A tryptophan in a loop of the target marks one end of this binding site, which continues along a beta strand and across neighboring helices. The target is a helix-turn-helix DNA binding domain protein from Bclasvirinae, possibly just one domain of it, and the binder is a nanobody.

Target sequence: MTITAADEPQVRSAPVQPTERCYGLGELIYAHRTYMGISQRAMAARLEFDRRDYQRIENGRNMCPVGFLTKVTELVDLFDATADALVDQARKAGGVTILIDTDPRWEWERNVAGRAAMFALTAEDQPRITLTSKQNPVDIRSPR

Starting nanobody: EVQLVESGGGLVQAGGSLRLSCVASGITSSSRDYAWYRQPPGNERDWVATIRTSMRVYADSVKGRFTVSRDNAKNTLYLQMNSLEPEDTATYYCWDEYRKIWGQGTLVTVSS

Modelled complex:
């Protein structure tokens, strides 16, 4: 005997951006952060938010401030747009090489470049994106 | 109000090096993305390199030979060009992606 979930009312809606401080958004914020693959430290820095307060919001211990989820979604939108732009540039230029900084402060930038390279590998036309973290030896004396 | 001024171009023999500078004036603290383009004589402007915060992106035609960098204290973008070839002959422009502003350009001529 089976009573399926199809017998229950089903409501699909986009997440509503709260107009007041609220609980209950921690897991959604976690999902946005882990989608980009960055640490809580990098996320807090990118949001210009205190690291420990960010952790408490994500973990559900503190209320999410008004406008916070919007900033989180805007950061993910920028992540995706930047990855798409890198792929487009690789198409236009006949290939690109991206020199990334492996300092933990730059996790967002590193992971955006990685996402672009993954997209390029799976695109029909496979535009060439090469990732490197090593500087050219001639650049050891580059001005600062 | 914001201006970009390139300098450092000139005549150089093949195999040589040049460093181009692009000085941003005016209110520039919000710009994160700068790029170098070049326009060979009689041709369209081609993208060369971009600096985006800590990420540096190069056209494969210049990788390993050109390096883009930035000195935030001086509001200056650099393009170090090594192992220059005659095909690198062009007017080089810097580009502020956020403000959509070009510099005036600096001519680089590479002789055989």
């Amino acid at each position: 005997m089976t009573i399926t979930a199809a017998d229950e009312p089903q409501v699909r809606s986009a997440p509503v951006q709260p107009t007041e401080r609220c609980y209950g958004l921690g897991e959604l914020i976690y999902a946005h952060r882990t989608y980009m693959g960055i640490s809580q430290r990098a996320m807090a820095a990118r949001l210009e938010f205190d690291r420990r307060d960010y952790q408490r919001i994500e973990n559900g211990r503190n209320m999410c401030p008004v406008g916070f989820l919007t900033k989180v979604t805007e950061l993910v939108d920028l992540f995706d747009a930047t990855a798409d732009a890198l792929v487009d540039q690789a198409r236009k230029a006949g290939g690109v090489t991206i020199l990334i900084d492996t300092d933990p402060r730059w996790e967002w930038e590193r992971n955006v470049a990685g996402r672009a390279a993954m997209f390029a590998l799976t695109a029909e036309d496979q535009p060439r994106i090469t990732l490197t973290s090593k500087q050219n030896p001639v650049d050891i004396r580059s001005p600062r | 109000e914001v201006q970009l001024v390139e300098s450092g171009g000139g005549l150089v023999q093949a195999g040589g090096s040049l460093r181009l500078s692009c000085v941003a004036s005016g209110i520039t603290s919000s710009s994160r993305d700068y790029a170098w383009y070049r326009q060979p004589p009689g041709n369209e402007r081609d993208w060369v390199a971009t600096i985006r915060t800590s990420m540096r992106v190069y056209a494969d035609s210049v990788k390993g030979r050109f390096t883009v960098s930035r000195d935030n204290a001086k509001n200056t973008l650099y393009l170090q060009m090594n192992s220059l070839e005659p095909e690198d002959t062009a007017t080089y422009y810097c580009w502020d992606e956020y403000r959509k502003i070009w510099g005036q350009g600096t001519l680089v001529t590479v002789s055989s």

Residues are numbered sequentially along each chain, not by an antibody scheme. Every structure and every change in binding described here is predicted, not measured.

At the start, the nanobody's CDR2 lies along the target strand, with the backbones of binder R56, Y58 and framework D60 hydrogen-bonded to target L99, T97 and G95, respectively. Binder T53 and S54 touch the tryptophan, target W106, while binder M55 and V57 rest against target L86 and I98. Each trial mutates the parent sequence, meaning the best nanobody so far.

## Trial 1: Position 53

Problem: What does T53->S, which removes a methyl group in CDR2, do?

Solution: T53->S gives a large predicted gain and enters the parent sequence. Threonine leans on target W106, whereas serine sits against target E109 and hydrogen-bonds to it. Losing the methyl probably lets the hydroxyl reach the carboxylate, a good hydrogen bond acceptor.

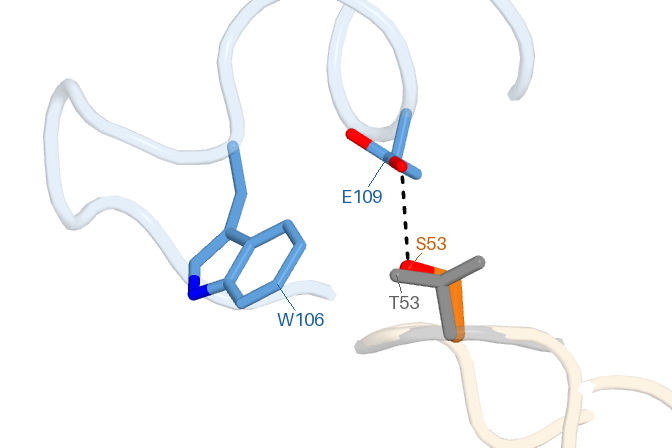
T53->S is shown with the old side chain in gray, the new one in orange, and target W106 and E109 in blue. These views use one predicted model apiece and draw its polar contacts as dashes; the text follows the consensus of the predictions, so the two can differ.

## Trial 2: Position 97

Problem: Does E97->D, a shorter acid in CDR3, matter?

Solution: With E97->D, predicted binding is essentially unchanged, and the parent sequence stays. Neither acid keeps a steady hold on the target, which may be why length matters little. Elsewhere, binder R52 loses its contact with target T82.

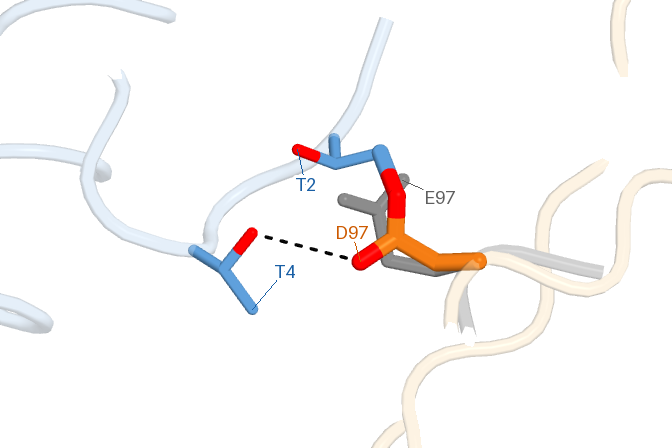
E97->D is shown with target T2 and T4.

## Trial 3: Position 55

Problem: How does M55->L, an exchange of nonpolar residues in CDR2, fare?

Solution: M55->L ranks far worse and is dropped. Both side chains touch target I98 and E109, so the local contacts do not explain the loss. Farther off, binder T50 gains a hydrogen bond to target Q89, while binder D60 loses its bonds to the backbone of target G95 and T97. In this parent sequence, leucine may shift how the nanobody sits.

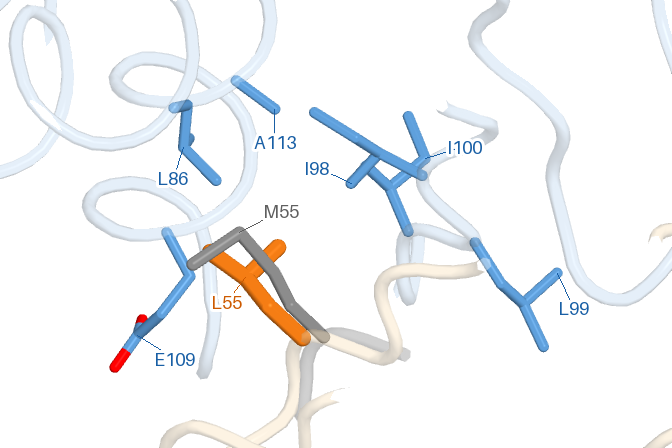
M55->L is shown among target L86, I98, I100, E109 and A113.

## Trial 4: Position 57

Problem: What follows when V57->I adds a carbon to this CDR2 side chain?

Solution: V57->I ranks about the same and is not kept. Valine touches target L86, V96 and I98, and isoleucine retains V96 and I98. Binder R52 also leaves target T82, and binder D60 loses its backbone bond to target G95 and its contact with V96. The nonpolar patch seems to tolerate the extra carbon without rewarding it.

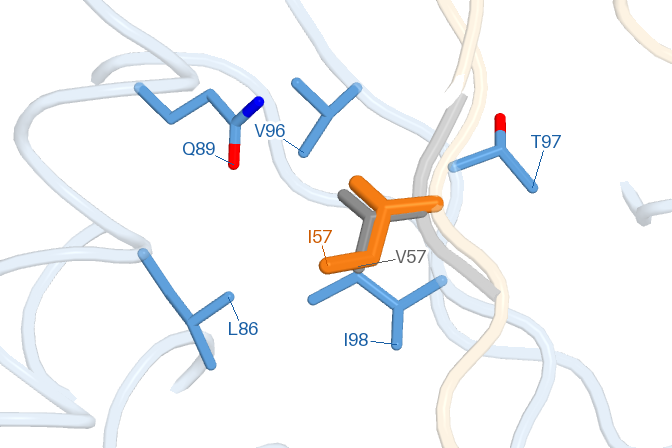
V57->I appears beside target L86, V96 and I98.

## Trial 5: A ring at 53

Problem: What happens when S53->Y places the hydroxyl on an aromatic ring?

Solution: S53->Y sharply decreases predicted affinity, so serine stays. Serine hydrogen-bonds to target E109, but the tyrosine variant cannot be placed reliably, leaving its contacts unknown. The ring is plausibly too large for the spot that serine occupies.

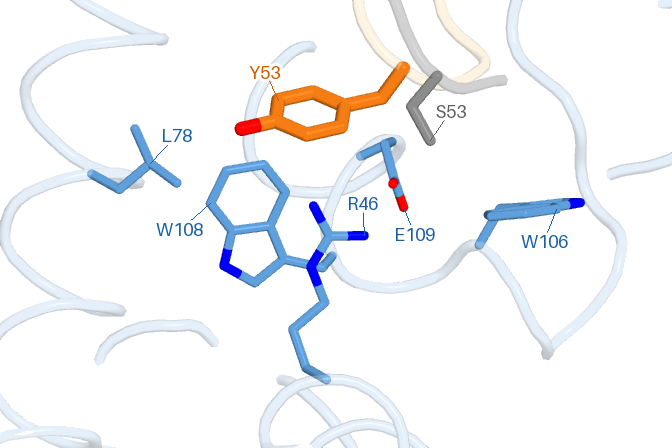
S53->Y is drawn with target W106, W108 and E109.

## Trial 6: Position 54

Problem: How does the site respond to S54->R, a new positive charge in CDR2?

Solution: S54->R brings a large predicted loss and is discarded. Arginine keeps serine's contact with target W106 and adds a salt bridge to target D101, but it also approaches the positive target R105. Repulsion, or the cost of fitting a long side chain here, may outweigh the salt bridge.

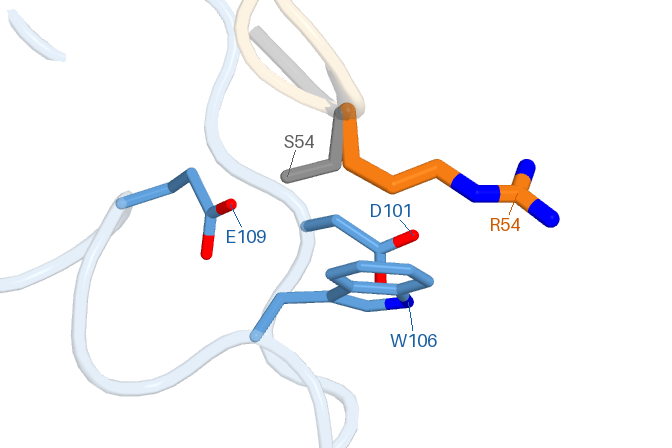
S54->R is shown near target D101, W106 and E109.

## Trial 7: Position 56

Problem: What does R56->P do within the CDR2 strand?

Solution: Predicted binding is greatly reduced by R56->P, and arginine stays. Arginine lies against target L99 and pairs with its backbone, though close to the like charge of target K134. Proline makes no lasting contact, and the nanobody docks differently. Proline lacks an amide hydrogen and constrains the backbone, which probably breaks the strand pairing.

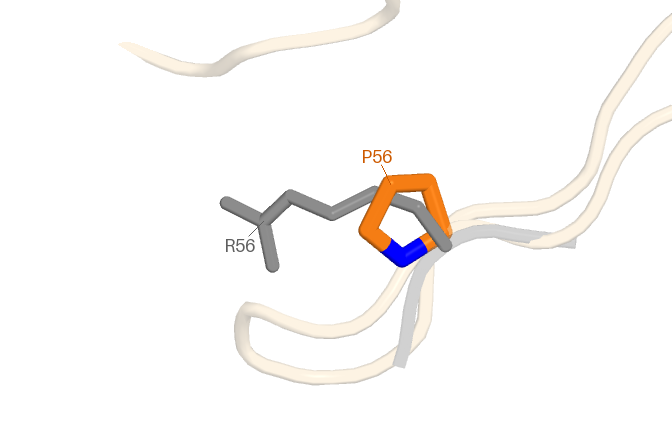
R56->P is shown with the old binder laid onto the new pose and no target residue near enough to draw.

## Trial 8: Positions 54, 56 and 59

Problem: What comes of making CDR2 more hydrophobic with S54->V/R56->F/A59->Y?

Solution: S54->V/R56->F/A59->Y ranks far worse and is set aside. In the parent sequence, S54 touches target W106, R56 pairs with target L99, and A59 grazes target A93 and G95. The variant has no dependable placement. Crowding where the small residues sit is possible, but no single mutation can be blamed.

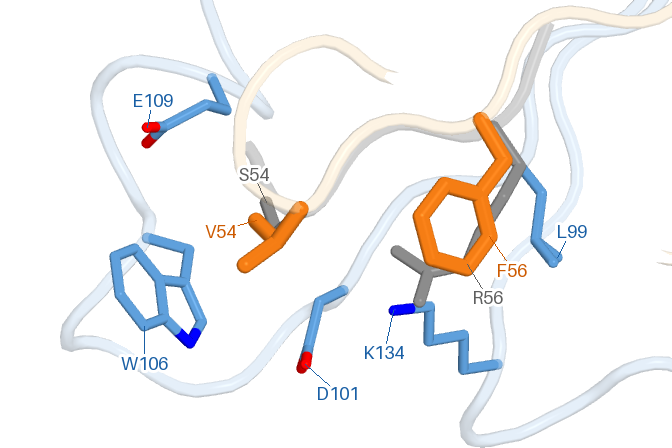
S54->V and R56->F are drawn with target L99, W106 and K134.

## Trial 9: A hydroxyl at 57

Problem: What is the effect of V57->T, which keeps the shape but adds polarity?

Solution: Predicted affinity decreases steeply with V57->T, so valine remains. Of valine's contacts with target L86, V96 and I98, threonine keeps only I98. A hydroxyl gives up water on burial, and these hydrocarbon side chains offer no hydrogen bond in return, a likely reason for the loss.

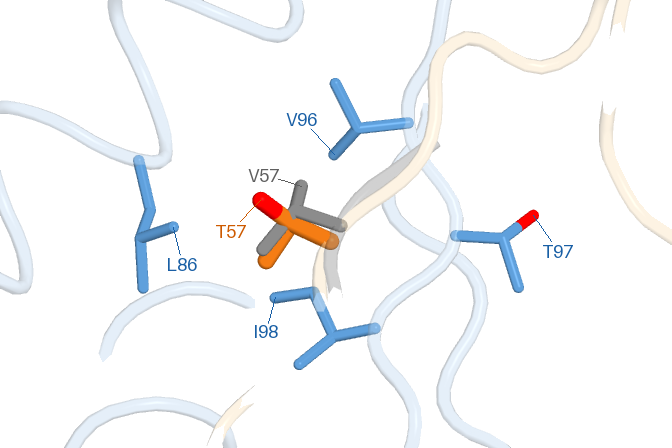
V57->T appears with target L86, V96, T97 and I98.

## Trial 10: Positions 54, 55 and 56

Problem: How does S54->Y/M55->K/R56->Y, a lysine between tyrosines, compare?

Solution: S54->Y/M55->K/R56->Y produces a large predicted loss and is not carried forward. Before the change, binder S54 meets target W106, M55 meets target I98 and E109, and R56 meets target L99. Afterward the complex is too uncertain to read. Bulk at 54 or charge at 55 could contribute, but their effects cannot be separated.

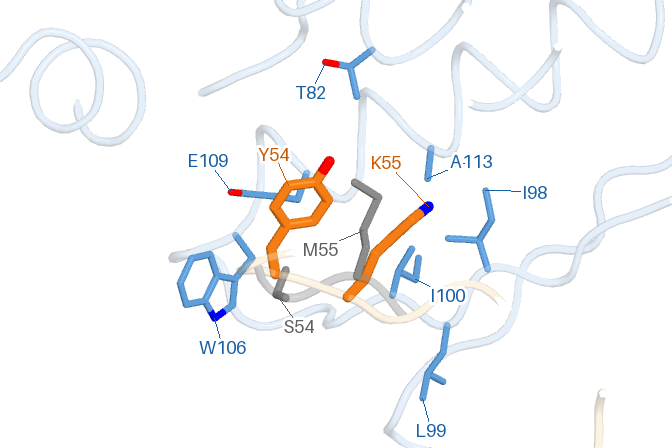
M55->K and S54->Y are laid onto the earlier design's pose, near target I98, W106 and E109.

## Trial 11: Positions 52, 54 and 56

Problem: What happens when R52->I/S54->G/R56->S trims CDR2 side chains and removes positive charge?

Solution: R52->I/S54->G/R56->S leaves predicted binding about level, and the parent sequence stands. Binder I52 and G54 only brush target T82 and W106, respectively, which their predecessors contact more fully. Binder S56 keeps the backbone bond to target L99 but loses both the packing there and the like charge near target K134.

Binder M55 gains contact with target L86 and A113, while binder D60 loosens from target G95, V96 and the T97 backbone. These gains and losses may cancel.

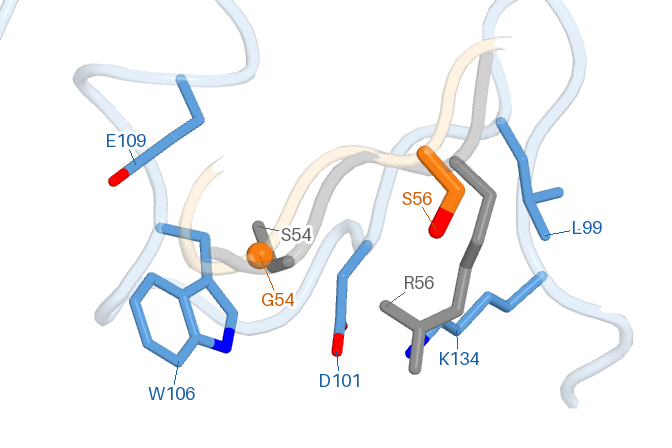
R56->S and S54->G are shown with target L99, W106 and K134.

## Trial 12: Positions 52, 53 and 54

Problem: How does the CDR2 loop fare with R52->Q/S53->V/S54->L?

Solution: R52->Q/S53->V/S54->L ranks far worse and is dropped. Binder Q52 has only a faint version of arginine's contact with target T82, and binder V53 and L54 both lean on target W106. Valine cannot make serine's hydrogen bond to target E109. That is a plausible cause, given the first trial, although it is not isolated here.

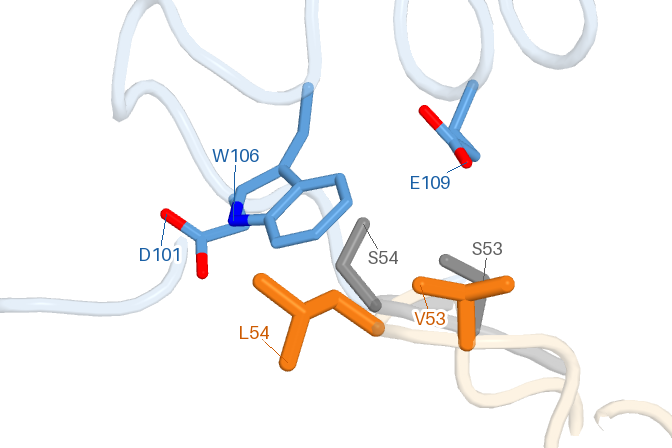
S54->L and S53->V appear beside target D101, W106 and E109.

## Trial 13: Positions 52, 55 and 56

Problem: What does rearranging the CDR2 charges with R52->N/M55->R/R56->E do?

Solution: R52->N/M55->R/R56->E greatly reduces predicted binding and is rejected. The original residues touch target T82, I98, E109 and L99, but no trustworthy arrangement emerges for their replacements. Arginine at 55 may be a poor neighbor for the nonpolar target I98, though the other mutations could matter as much.

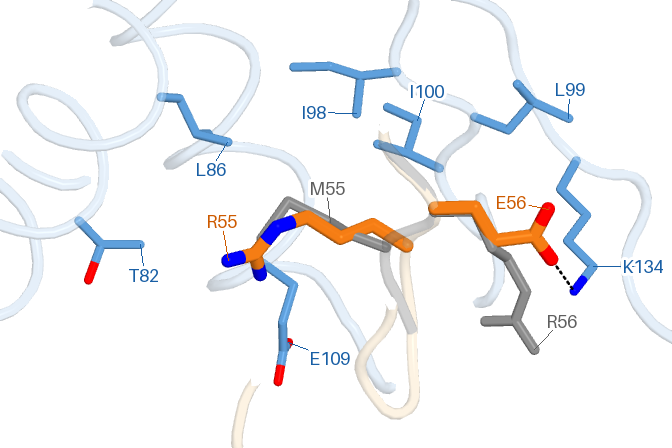
R56->E and M55->R are drawn with target I98, L99, E109 and K134.

## Trial 14: Positions 55, 57 and 58

Problem: How does M55->F/V57->E/Y58->H, along the CDR2 strand, rank?

Solution: M55->F/V57->E/Y58->H ranks far worse, leaving the parent sequence as it is. Binder M55 and V57 normally share target I98, and binder Y58 pairs with the backbone of target T97. The variant's contacts cannot be assigned with confidence. Since even threonine is costly at 57, glutamate is a reasonable suspect, but an unproven one.

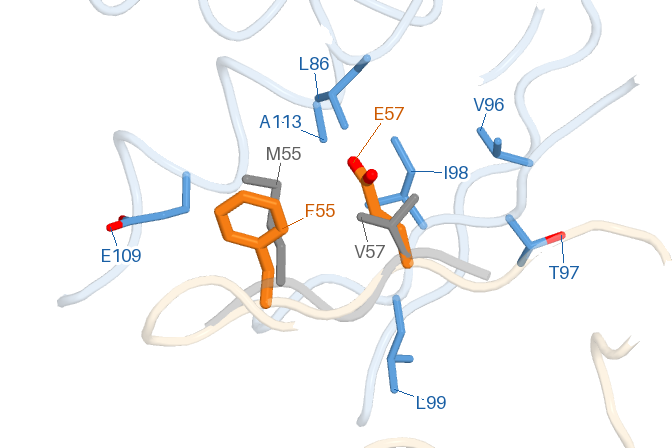
M55->F and V57->E are laid onto the earlier design's pose, among target L86, V96, I98 and E109.

## Trial 15: Leucine at 56

Problem: What results when R56->L replaces a charged side chain with a nonpolar one?

Solution: Predicted affinity increases greatly with R56->L, which joins the parent sequence. Leucine preserves the backbone bond and packing with target L99, and it rests against target K134, where arginine brings a like charge. Binder M55 also gains contact with target L86. Relief of repulsion together with nonpolar packing probably explains the gain, since the earlier combination with serine here removes the charge without a net benefit.

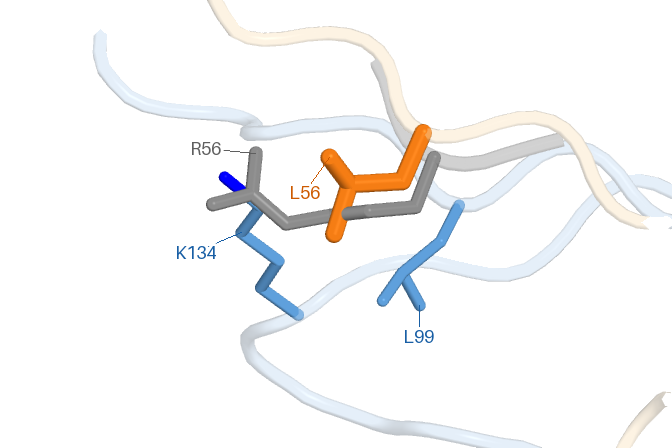
R56->L is shown with target L99 and K134.

## Trial 16: Isoleucine at 57

Problem: How does V57->I behave with leucine now beside it?

Solution: V57->I again makes no appreciable difference to predicted binding, and valine is retained. This time isoleucine matches valine's contacts with target L86, V96 and I98, but binder M55 loses its own with target L86. The larger side chain may simply redistribute the packing.

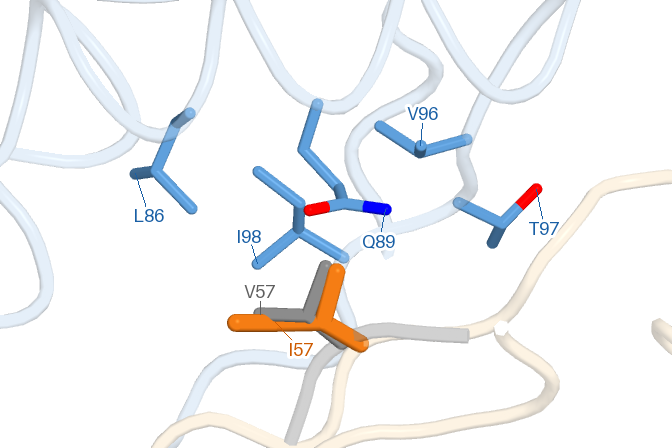
V57->I is drawn with target L86, Q89, V96 and I98.

## Trial 17: Positions 52, 55 and 97

Problem: What is the outcome of R52->L/M55->L/E97->D, spanning CDR2 and CDR3?

Solution: Predicted binding is improved by R52->L/M55->L/E97->D, and all three mutations enter the parent sequence. Binder L52 touches target T82, as arginine does. Binder L55 keeps methionine's contacts with target I98, E109 and A113 and trades target L86 for I100. Binder position 97 still has no stable partner.

None of these can be credited alone. M55->L by itself is a large predicted loss in the earlier parent sequence, so its effect appears to depend on its neighbors, perhaps the leucines at 52 and 56.

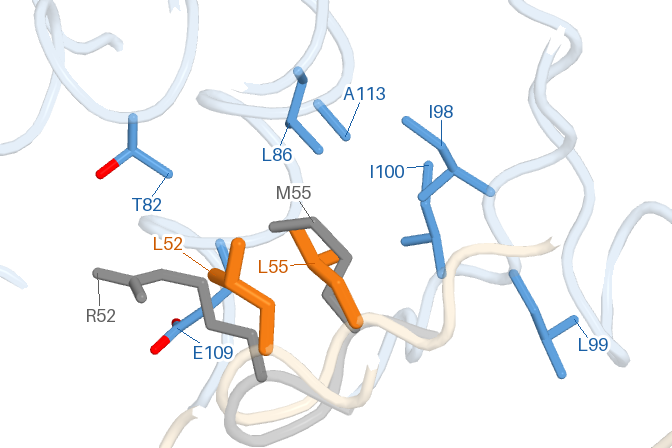
M55->L and R52->L appear with target T82, L86, I98, I100, E109 and A113.

## Trial 18: Histidine at 55

Problem: What does L55->H, which introduces a polar ring, do?

Solution: L55->H causes a large predicted loss, so leucine stays. Leucine nestles among target I98, I100, E109 and A113, whereas the histidine variant finds no convincing fit. A rigid polar ring probably suits this mostly nonpolar pocket poorly, despite the nearby acid.

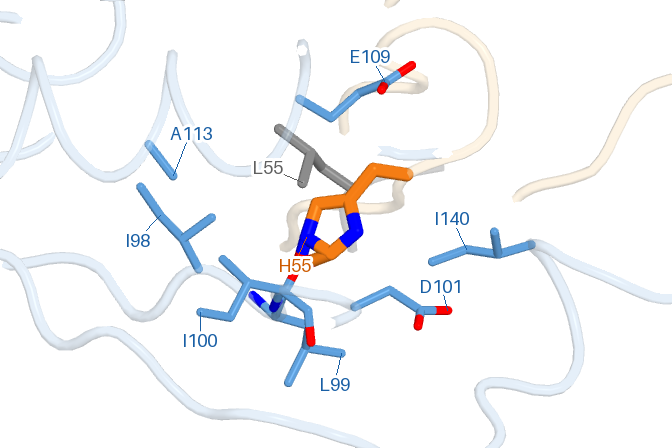
L55->H is drawn among target I98, I100, E109 and A113.

## The resulting design and what the target favors

The best design comes from trial 17 and carries R52->L/T53->S/M55->L/R56->L/E97->D. It ranks far better than the start, and its interface is predicted with confidence.

Final nanobody: EVQLVESGGGLVQAGGSLRLSCVASGITSSSRDYAWYRQPPGNERDWVATILSSLLVYADSVKGRFTVSRDNAKNTLYLQMNSLEPEDTATYYCWDDYRKIWGQGTLVTVSS

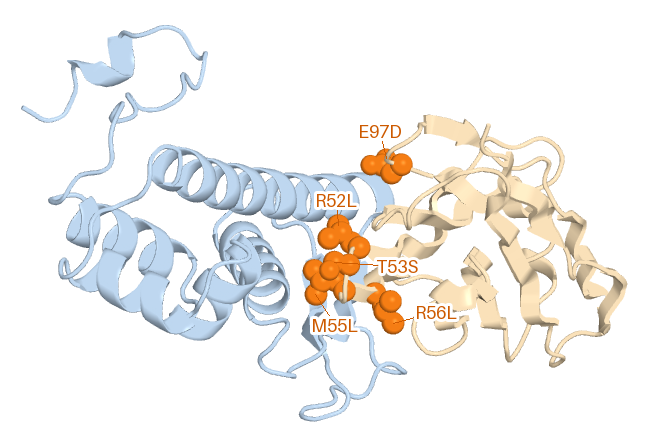
The whole final complex shows the target in pale blue, the binder in pale orange, and side chains that differ from the start as orange spheres.

The predictions favor a CDR2 that pairs with the target strand, through backbone bonds from binder 56 to target L99 and binder Y58 to target T97. Framework residues, never varied here, extend the interface. Binder D60 bonds to target G95 and T97 and forms a salt bridge with target R128, binder W47 covers target Q89, A93 and V96, and binder K63 touches target T97.

Among binder side chains, the clearest predicted preferences are a small hydrogen bond donor, serine, at 53 facing target E109, and leucine at 56 over target L99 and near K134. Position 57 favors valine or isoleucine against target L86, V96 and I98. Position 55 favors methionine or leucine beside target I98, depending on the surrounding sequence. A small residue suits 54 next to target W106, and leucine is accepted at 52 against target T82.

The predictions argue against proline in the paired strand, polar side chains at 55 and 57, a large ring at 53, and arginine at 54 or 56, where it approaches the target's own positive charges.